The target is an electron transporter from Desulfoferula mesophilus.

Target sequence: MRMPKRLYVDFHRCTGCGLCVDVCSLRNAGIASPDNSNVLIHRDEAAGIFQPLVCLQCDAHPCVEACPQEAIQLDSAMAIYKVDPKLCIACGICQDECIYLGIKVGDAVARKCDLCSGEPICASVCLPGAIQFRDSDLTEMNAAFGKRAAEIKGMRKQADD

Starting minibinder sequence: DEDDEYGYYEVYKKLYKFVKNFFKDDENDNDKSKKFQIFYKMVRRLFRKYYRYRDRRFYRFER

Predicted complex (target, then binder):
């Protein structure tokens, strides 16, 4: 049985260069804008810590369970969950439920990484190795990502208050 | 050290191919200019250490 590849994110390696954001946006929309990227970088400039935030196609998929329109559907050929834009109402529930802060909801639709149809450009250009595309047995590393994402979510709430 | 040097070159080549394949070669001068500008922006991000060093000096004492 062949193990499907997934994105692996080691945020300690991230330099904050933003190349992954630009290539993802170019692929998605033909322009270099964070609004069109499935990956964004949380920047703690004071601490010098940078976190790529992107959907990991995790096993738990709380976004799927939470979607009131059942818009996040399995693509059986790729074994990943994708947003159906015909069903999505941009309500933001999946964004709130994602433990990796990996889903972005715009005005019209949620954006969720689809692995570039099997060749994720962000991983291929990430020289420090902060984003890699490798075999799917990454559960322990995803836990570290999730812990960091929860810390970031807490920081954002305090800043709003 | 030598791996870092080869790594930068390998990523540079991937970026060149990616940008080239995104813009079809139809011999239009405007497309060539857009392709070059996007490629240059991405190469600049590849070497972000240089730009990040400048940013640190500006913002280090404001926080």

All structures and outcomes here are computed rather than measured, so real binding may differ.

The first variant combines Met42Val, Arg48Tyr and Arg52Ser in the binder's second helix. Met42 rests against target Leu19, Asp22, Val23 and Leu26, while the two arginines only graze the target. Predicted affinity decreases, and the starting design remains the running best. No reliable bound arrangement emerges. Valine may be too short to fill methionine's place, but the three effects cannot be separated.

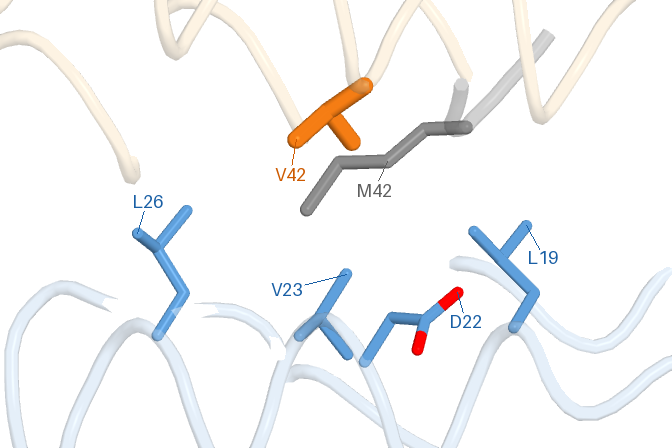
Met42Val beside target Leu19, Asp22, Val23 and Leu26, with the old side chain gray, the new one orange and target residues blue. Throughout, dashed lines are the polar contacts of just the one model drawn; some don't hold up in repeat predictions, and the text doesn't count them.

The next variant pairs Gly7Phe in the first helix with Ile38Phe in the second. Gly7 brushes target Leu127, and Ile38 lies against target Leu26. The pair underperforms in silico. Its placement on the target is uncertain, so crowding by either new ring is only a possible explanation.

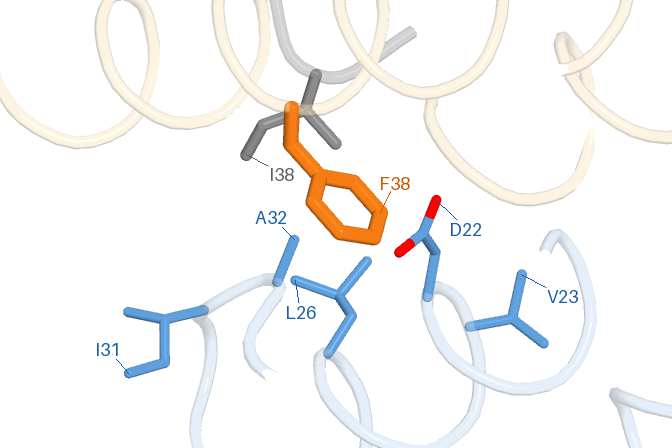
Ile38Phe near target Asp22, Val23, Leu26, Ile31 and Ala32.

Arg45His changes a second-helix arginine that forms a salt bridge with target Asp22, hydrogen-bonds to the backbone of Cys17 and lies along Gly18 and Leu19. The mutation is predicted to be harmful. No dependable pose results, plausibly because histidine, shorter and mostly uncharged, cannot make the same polar contacts.

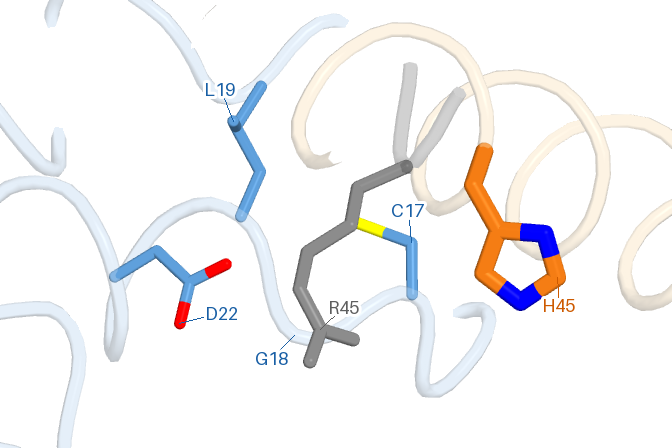
Arg45His laid onto the earlier pose, with target Cys17, Gly18, Leu19 and Asp22.

Lys49Gln, one helical turn further along, replaces a lysine with no lasting target contact. Predicted affinity increases, and this variant becomes the running best. Gln49 hydrogen-bonds to the backbone of target Val125 and Leu127 and nestles against Cys17, Cys126, Leu127 and Pro128. Its neutral amide can both donate and accept hydrogen bonds, which probably suits this exposed backbone. Binder Arg52, Tyr53 and Arg56 also gain contacts with target Thr15, Pro128 and His12, respectively, while binder Tyr8 leaves target Leu127.

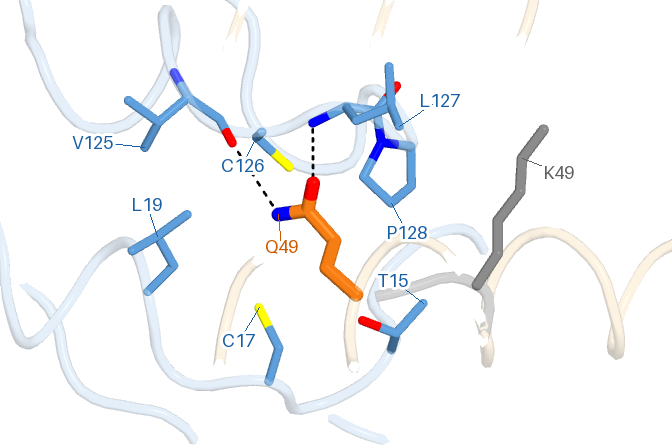
Lys49Gln with the old binder laid onto the new pose, among target Cys17, Val125, Cys126, Leu127 and Pro128.

Arg45Pro replaces the arginine linking the binder to target Cys17 and Asp22. The modelled interaction gets weaker than that of the running best. The complex is poorly defined; proline cannot supply the salt bridge and may also distort the helix.

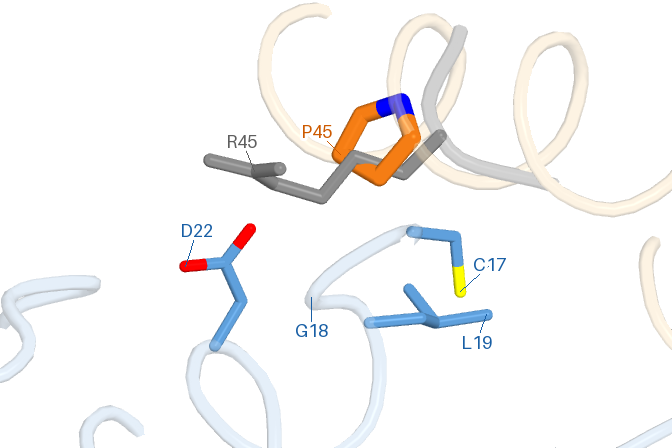
Arg45Pro beside target Cys17, Gly18, Leu19 and Asp22.

Gln49Leu puts a similarly sized side chain where glutamine bonds to the backbone of target Val125 and Leu127. Predicted affinity decreases sharply, and Gln49 stays. The variant has no convincing pose. Leucine's side chain cannot form hydrogen bonds, which suggests that this site needs the amide and that filling the space is not enough.

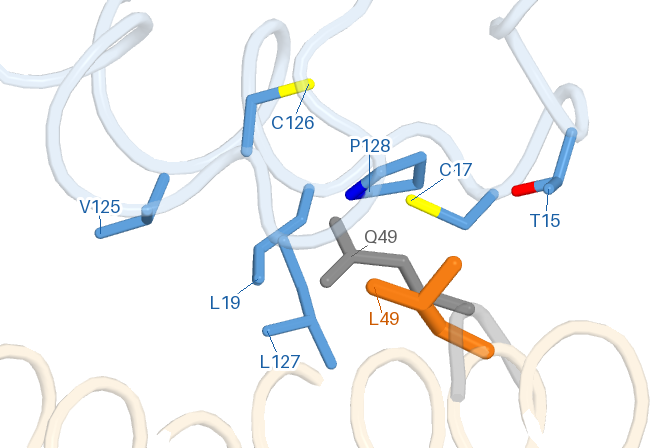
Gln49Leu among target Cys17, Val125, Cys126, Leu127 and Pro128.

Lys14Arg and Arg45Tyr come together. Lys14, in the first helix, hydrogen-bonds to the backbone of target Ser124, while Arg45 holds target Cys17 and Asp22. This variant underperforms in silico. Arg14 keeps the bond to Ser124. Tyr45 still covers target Gly18, Leu19 and Asp22, but the salt bridge and the bond to Cys17 disappear, a likely cause of the decline. Binder Lys41 also loses a hydrogen bond to the backbone of target Ala32.

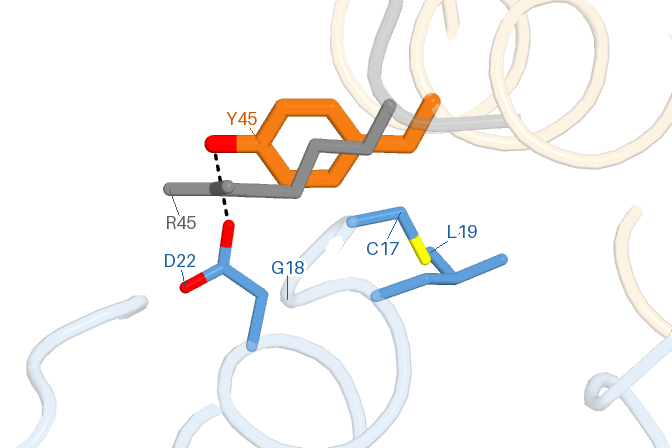
Arg45Tyr in the double mutant, with target Cys17, Gly18, Leu19 and Asp22.

Arg45Tyr is then made alone, replacing the same partner of target Cys17 and Asp22. It is predicted to be severely damaging. No trustworthy pose remains. Comparison with the preceding variant suggests that Lys14Arg cushions the loss, although its contacts do not show how.

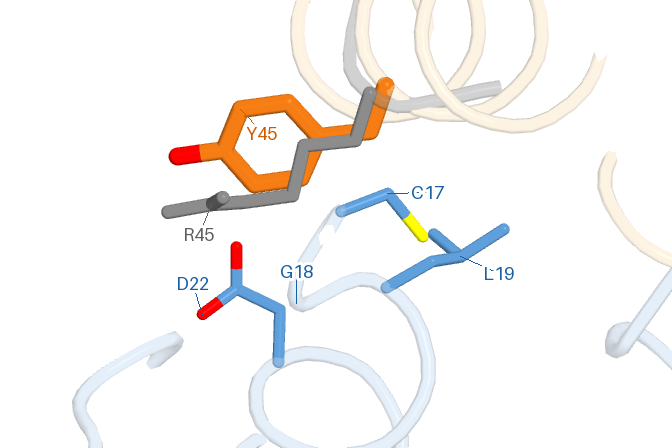
Arg45Tyr alone, with target Cys17, Gly18, Leu19 and Asp22.

Asp4Gly accompanies Arg45Trp. Asp4, early in the first helix, has no stable target partner, whereas Arg45 pairs with target Asp22 while lying near the like charge of target Arg43. The modelled interaction gets much weaker. The binding geometry is unresolved, and glycine may contribute by loosening the helix. Still, the results at position 45 together suggest that arginine's polar contacts outweigh any nearby repulsion.

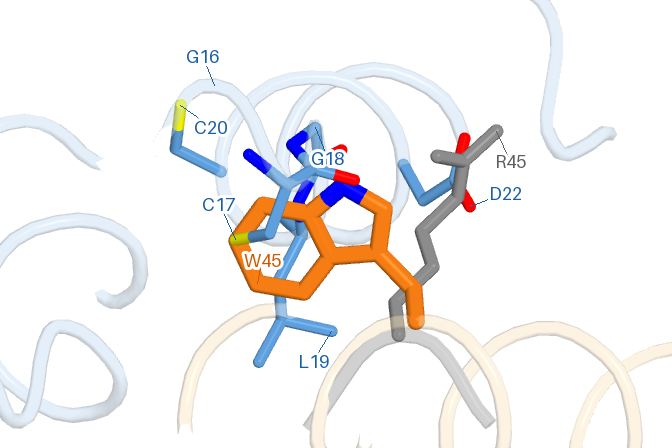
Arg45Trp laid onto the earlier pose, near target Cys17, Gly18, Leu19 and Asp22.

Met42Leu alters the binder residue seated on target Leu19, Asp22, Val23 and Leu26. The mutation is predicted to be advantageous and joins Gln49 in the running best. Leu42 touches Leu19 and Val23, so broader contact does not explain the gain. Leucine may fit this hydrophobic helix face with less flexibility than methionine, while reaching further and favoring a helix more than valine.

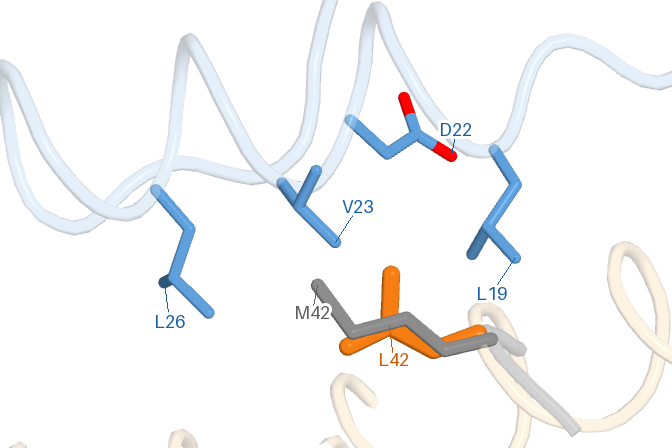
Met42Leu against target Leu19, Asp22, Val23 and Leu26.

Phe18Trp enlarges a first-helix ring that contacts target Val23, Leu26, Arg27 and Ile121. Predicted affinity is essentially unchanged, and Phe18 stays. Tryptophan meets the same residues, so its extra bulk apparently adds little, and binder Lys14 loses its hydrogen bond to target Ser124.

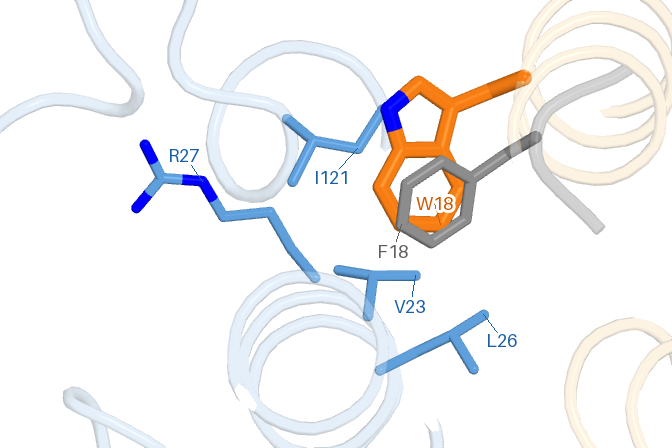
Phe18Trp against target Val23, Leu26, Arg27 and Ile121.

Lys14Met, Leu15Gln and Phe22Ile all change the first helix. Lys14 bonds to target Ser124, Leu15 touches target Leu19, and Phe22 meets target Leu26, Arg27 and Gly30. The combination underperforms by a wide margin in silico. It cannot be placed with confidence. Losing a hydrogen bond and putting a polar amide against a hydrophobic surface are both plausible costs, but neither is isolated.

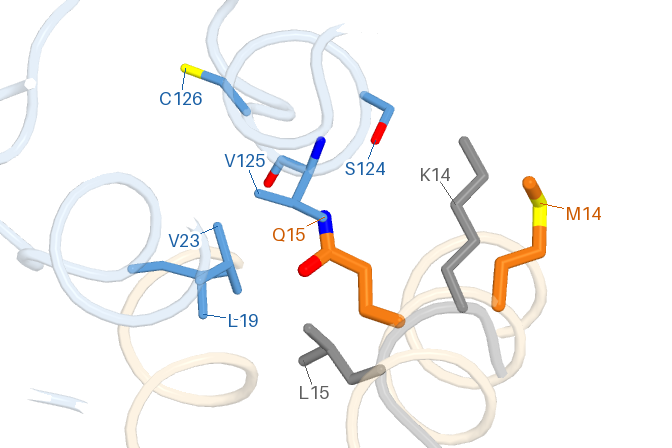
Leu15Gln and Lys14Met laid onto the earlier pose, with target Leu19, Val23, Ser124, Val125 and Cys126.

Phe18Leu shrinks the side chain facing target Val23, Leu26, Arg27 and Ile121. It is predicted to be tolerated, without displacing the running best. Leucine keeps only Val23 and Leu26. Since phenylalanine, tryptophan and leucine fare alike, hydrophobic cover of those residues may be sufficient here.

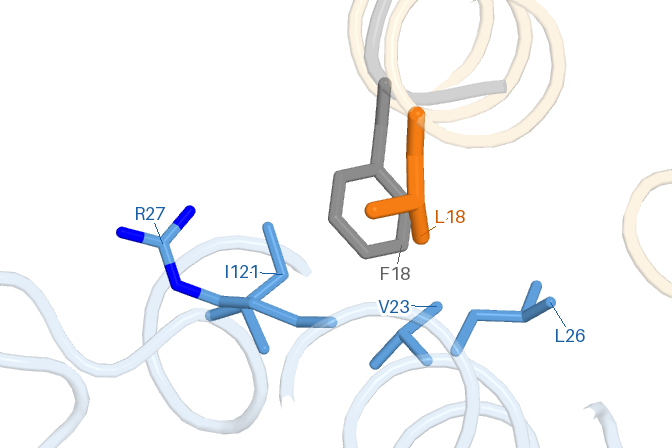
Phe18Leu with target Val23, Leu26, Arg27 and Ile121.

Gly7Gln is paired with Lys41Arg. Gly7 skims target Leu127, while Lys41, in the second helix, forms a salt bridge with target Asp22 and bonds to the backbone of Ala32. The modelled interaction gets stronger, and both mutations are carried forward. Gln7 still hardly reaches Leu127. Arg41 keeps the salt bridge and trades the hydrogen bond for packing against Asp22 and Ala32, and binder Leu42 picks up target Leu26. Arginine's broad guanidinium group may fit better, though either mutation could be responsible.

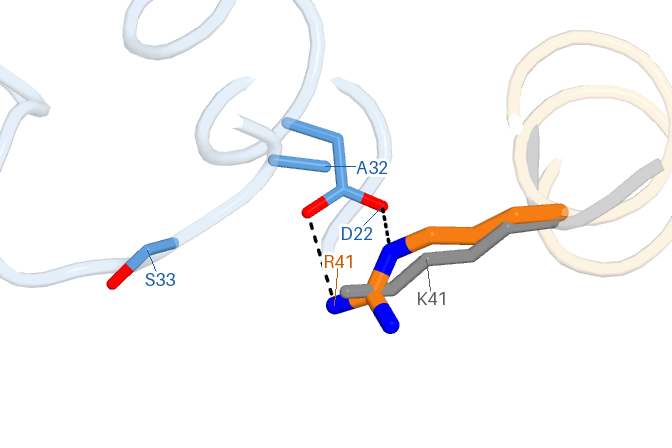
Lys41Arg beside target Asp22, Ala32 and Ser33.

Another variant combines Asp4Leu, Phe22Val and Ile38Thr. Asp4 has no persistent target contact, Phe22 leans on target Leu26 and Gly30, and Ile38 also touches Leu26. Predicted affinity increases, and all three enter the running best. Leu4 finds no regular partner, Val22 largely withdraws, and Thr38 stays against Leu26. Binder Tyr8 and Tyr53 gain contact with target Leu127, while Gln49 loses packing against target Cys126 and Leu127 but keeps its hydrogen bonds. The binder may settle differently, but the local contacts do not explain the gain.

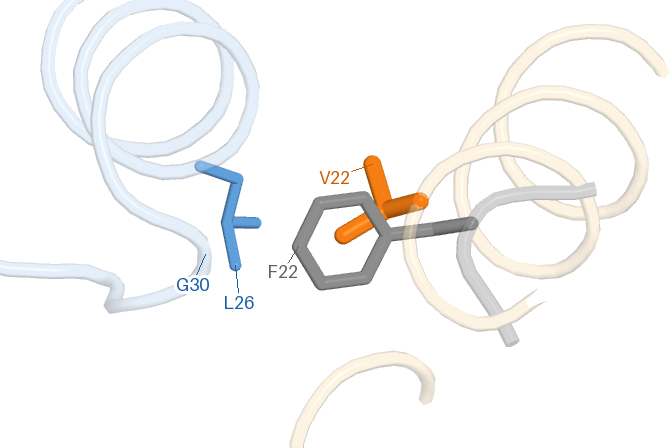
Phe22Val near target Leu26 and Gly30.

Lys14Arg returns alongside Phe36Asn. Lys14 bonds to the backbone of target Ser124, and Phe36, in the second helix, makes no sustained target contact. The pair is predicted to be harmless but brings no clear gain and is not kept. Arg14 preserves the bond and adds packing against Ser124, while Asn36 stays out of contact. Either basic side chain seems able to serve at position 14.

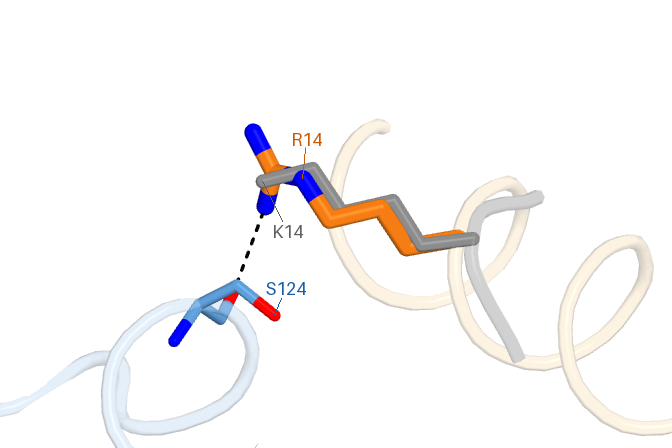
Lys14Arg beside target Ser124.

Lys17Asp reverses the charge of a first-helix residue with no regular target partner. Predicted affinity stays about level, so Lys17 is retained. Asp17 likewise lies outside the interface, which probably explains the tolerance. Binder Leu46 gains contact with target Leu127, and Gln49 with target Cys126 and Leu127, without evident benefit.

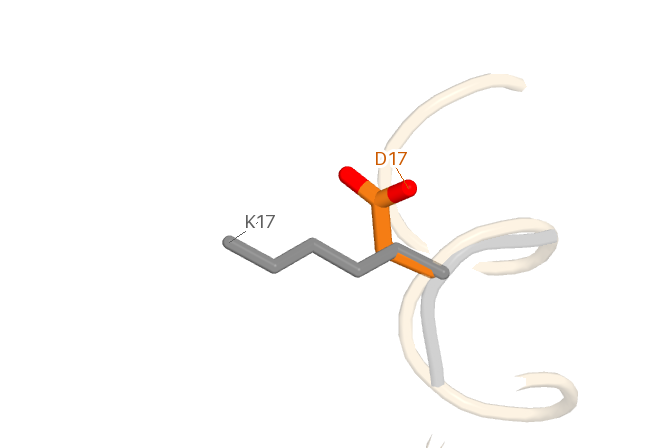
Lys17Asp, with no target residue close enough to be drawn.

The best design overall carries Asp4Leu, Gly7Gln, Phe22Val, Ile38Thr, Lys41Arg, Met42Leu and Lys49Gln. It far outperforms the starting design in silico, and its interface is predicted with confidence.

Final sequence: DEDLEYQYYEVYKKLYKFVKNVFKDDENDNDKSKKFQTFYRLVRRLFRQYYRYRDRRFYRFER

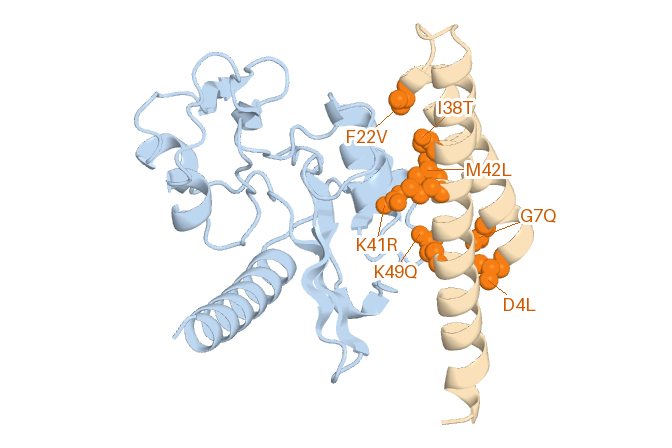
The final complex, with the target pale blue, the binder pale orange and side chains that differ from the start as orange spheres.

Against this target, the predictions favor a second helix with specific polar contacts. Binder Arg45 and Arg41 pair with target Asp22, and Arg45 also reaches the backbone of Cys17. Binder Gln49 offers an amide to the backbone of target Val125 and Leu127. Further along, binder Arg52 and Arg56 bond to the target backbone from His12 to Thr15, although their individual value is untested.

The predictions also favor hydrophobic cover of target Leu19, Val23 and Leu26, supplied by binder Leu42, Leu15 and an aromatic residue or leucine at position 18. Nearby, the smaller Val22 and Thr38 are accommodated. Binder Tyr8, Val11 and Tyr53 surround target Leu127, and lysine or arginine at position 14 reaches target Ser124.

The clearest changes to avoid, as modelled, are replacing Arg45 and exchanging the amide at position 49 for leucine. Valine at 42, phenylalanine at 7 or 38, and the combination of Met14, Gln15 and Ile22 also look unfavorable, though that evidence comes only from variants with several mutations.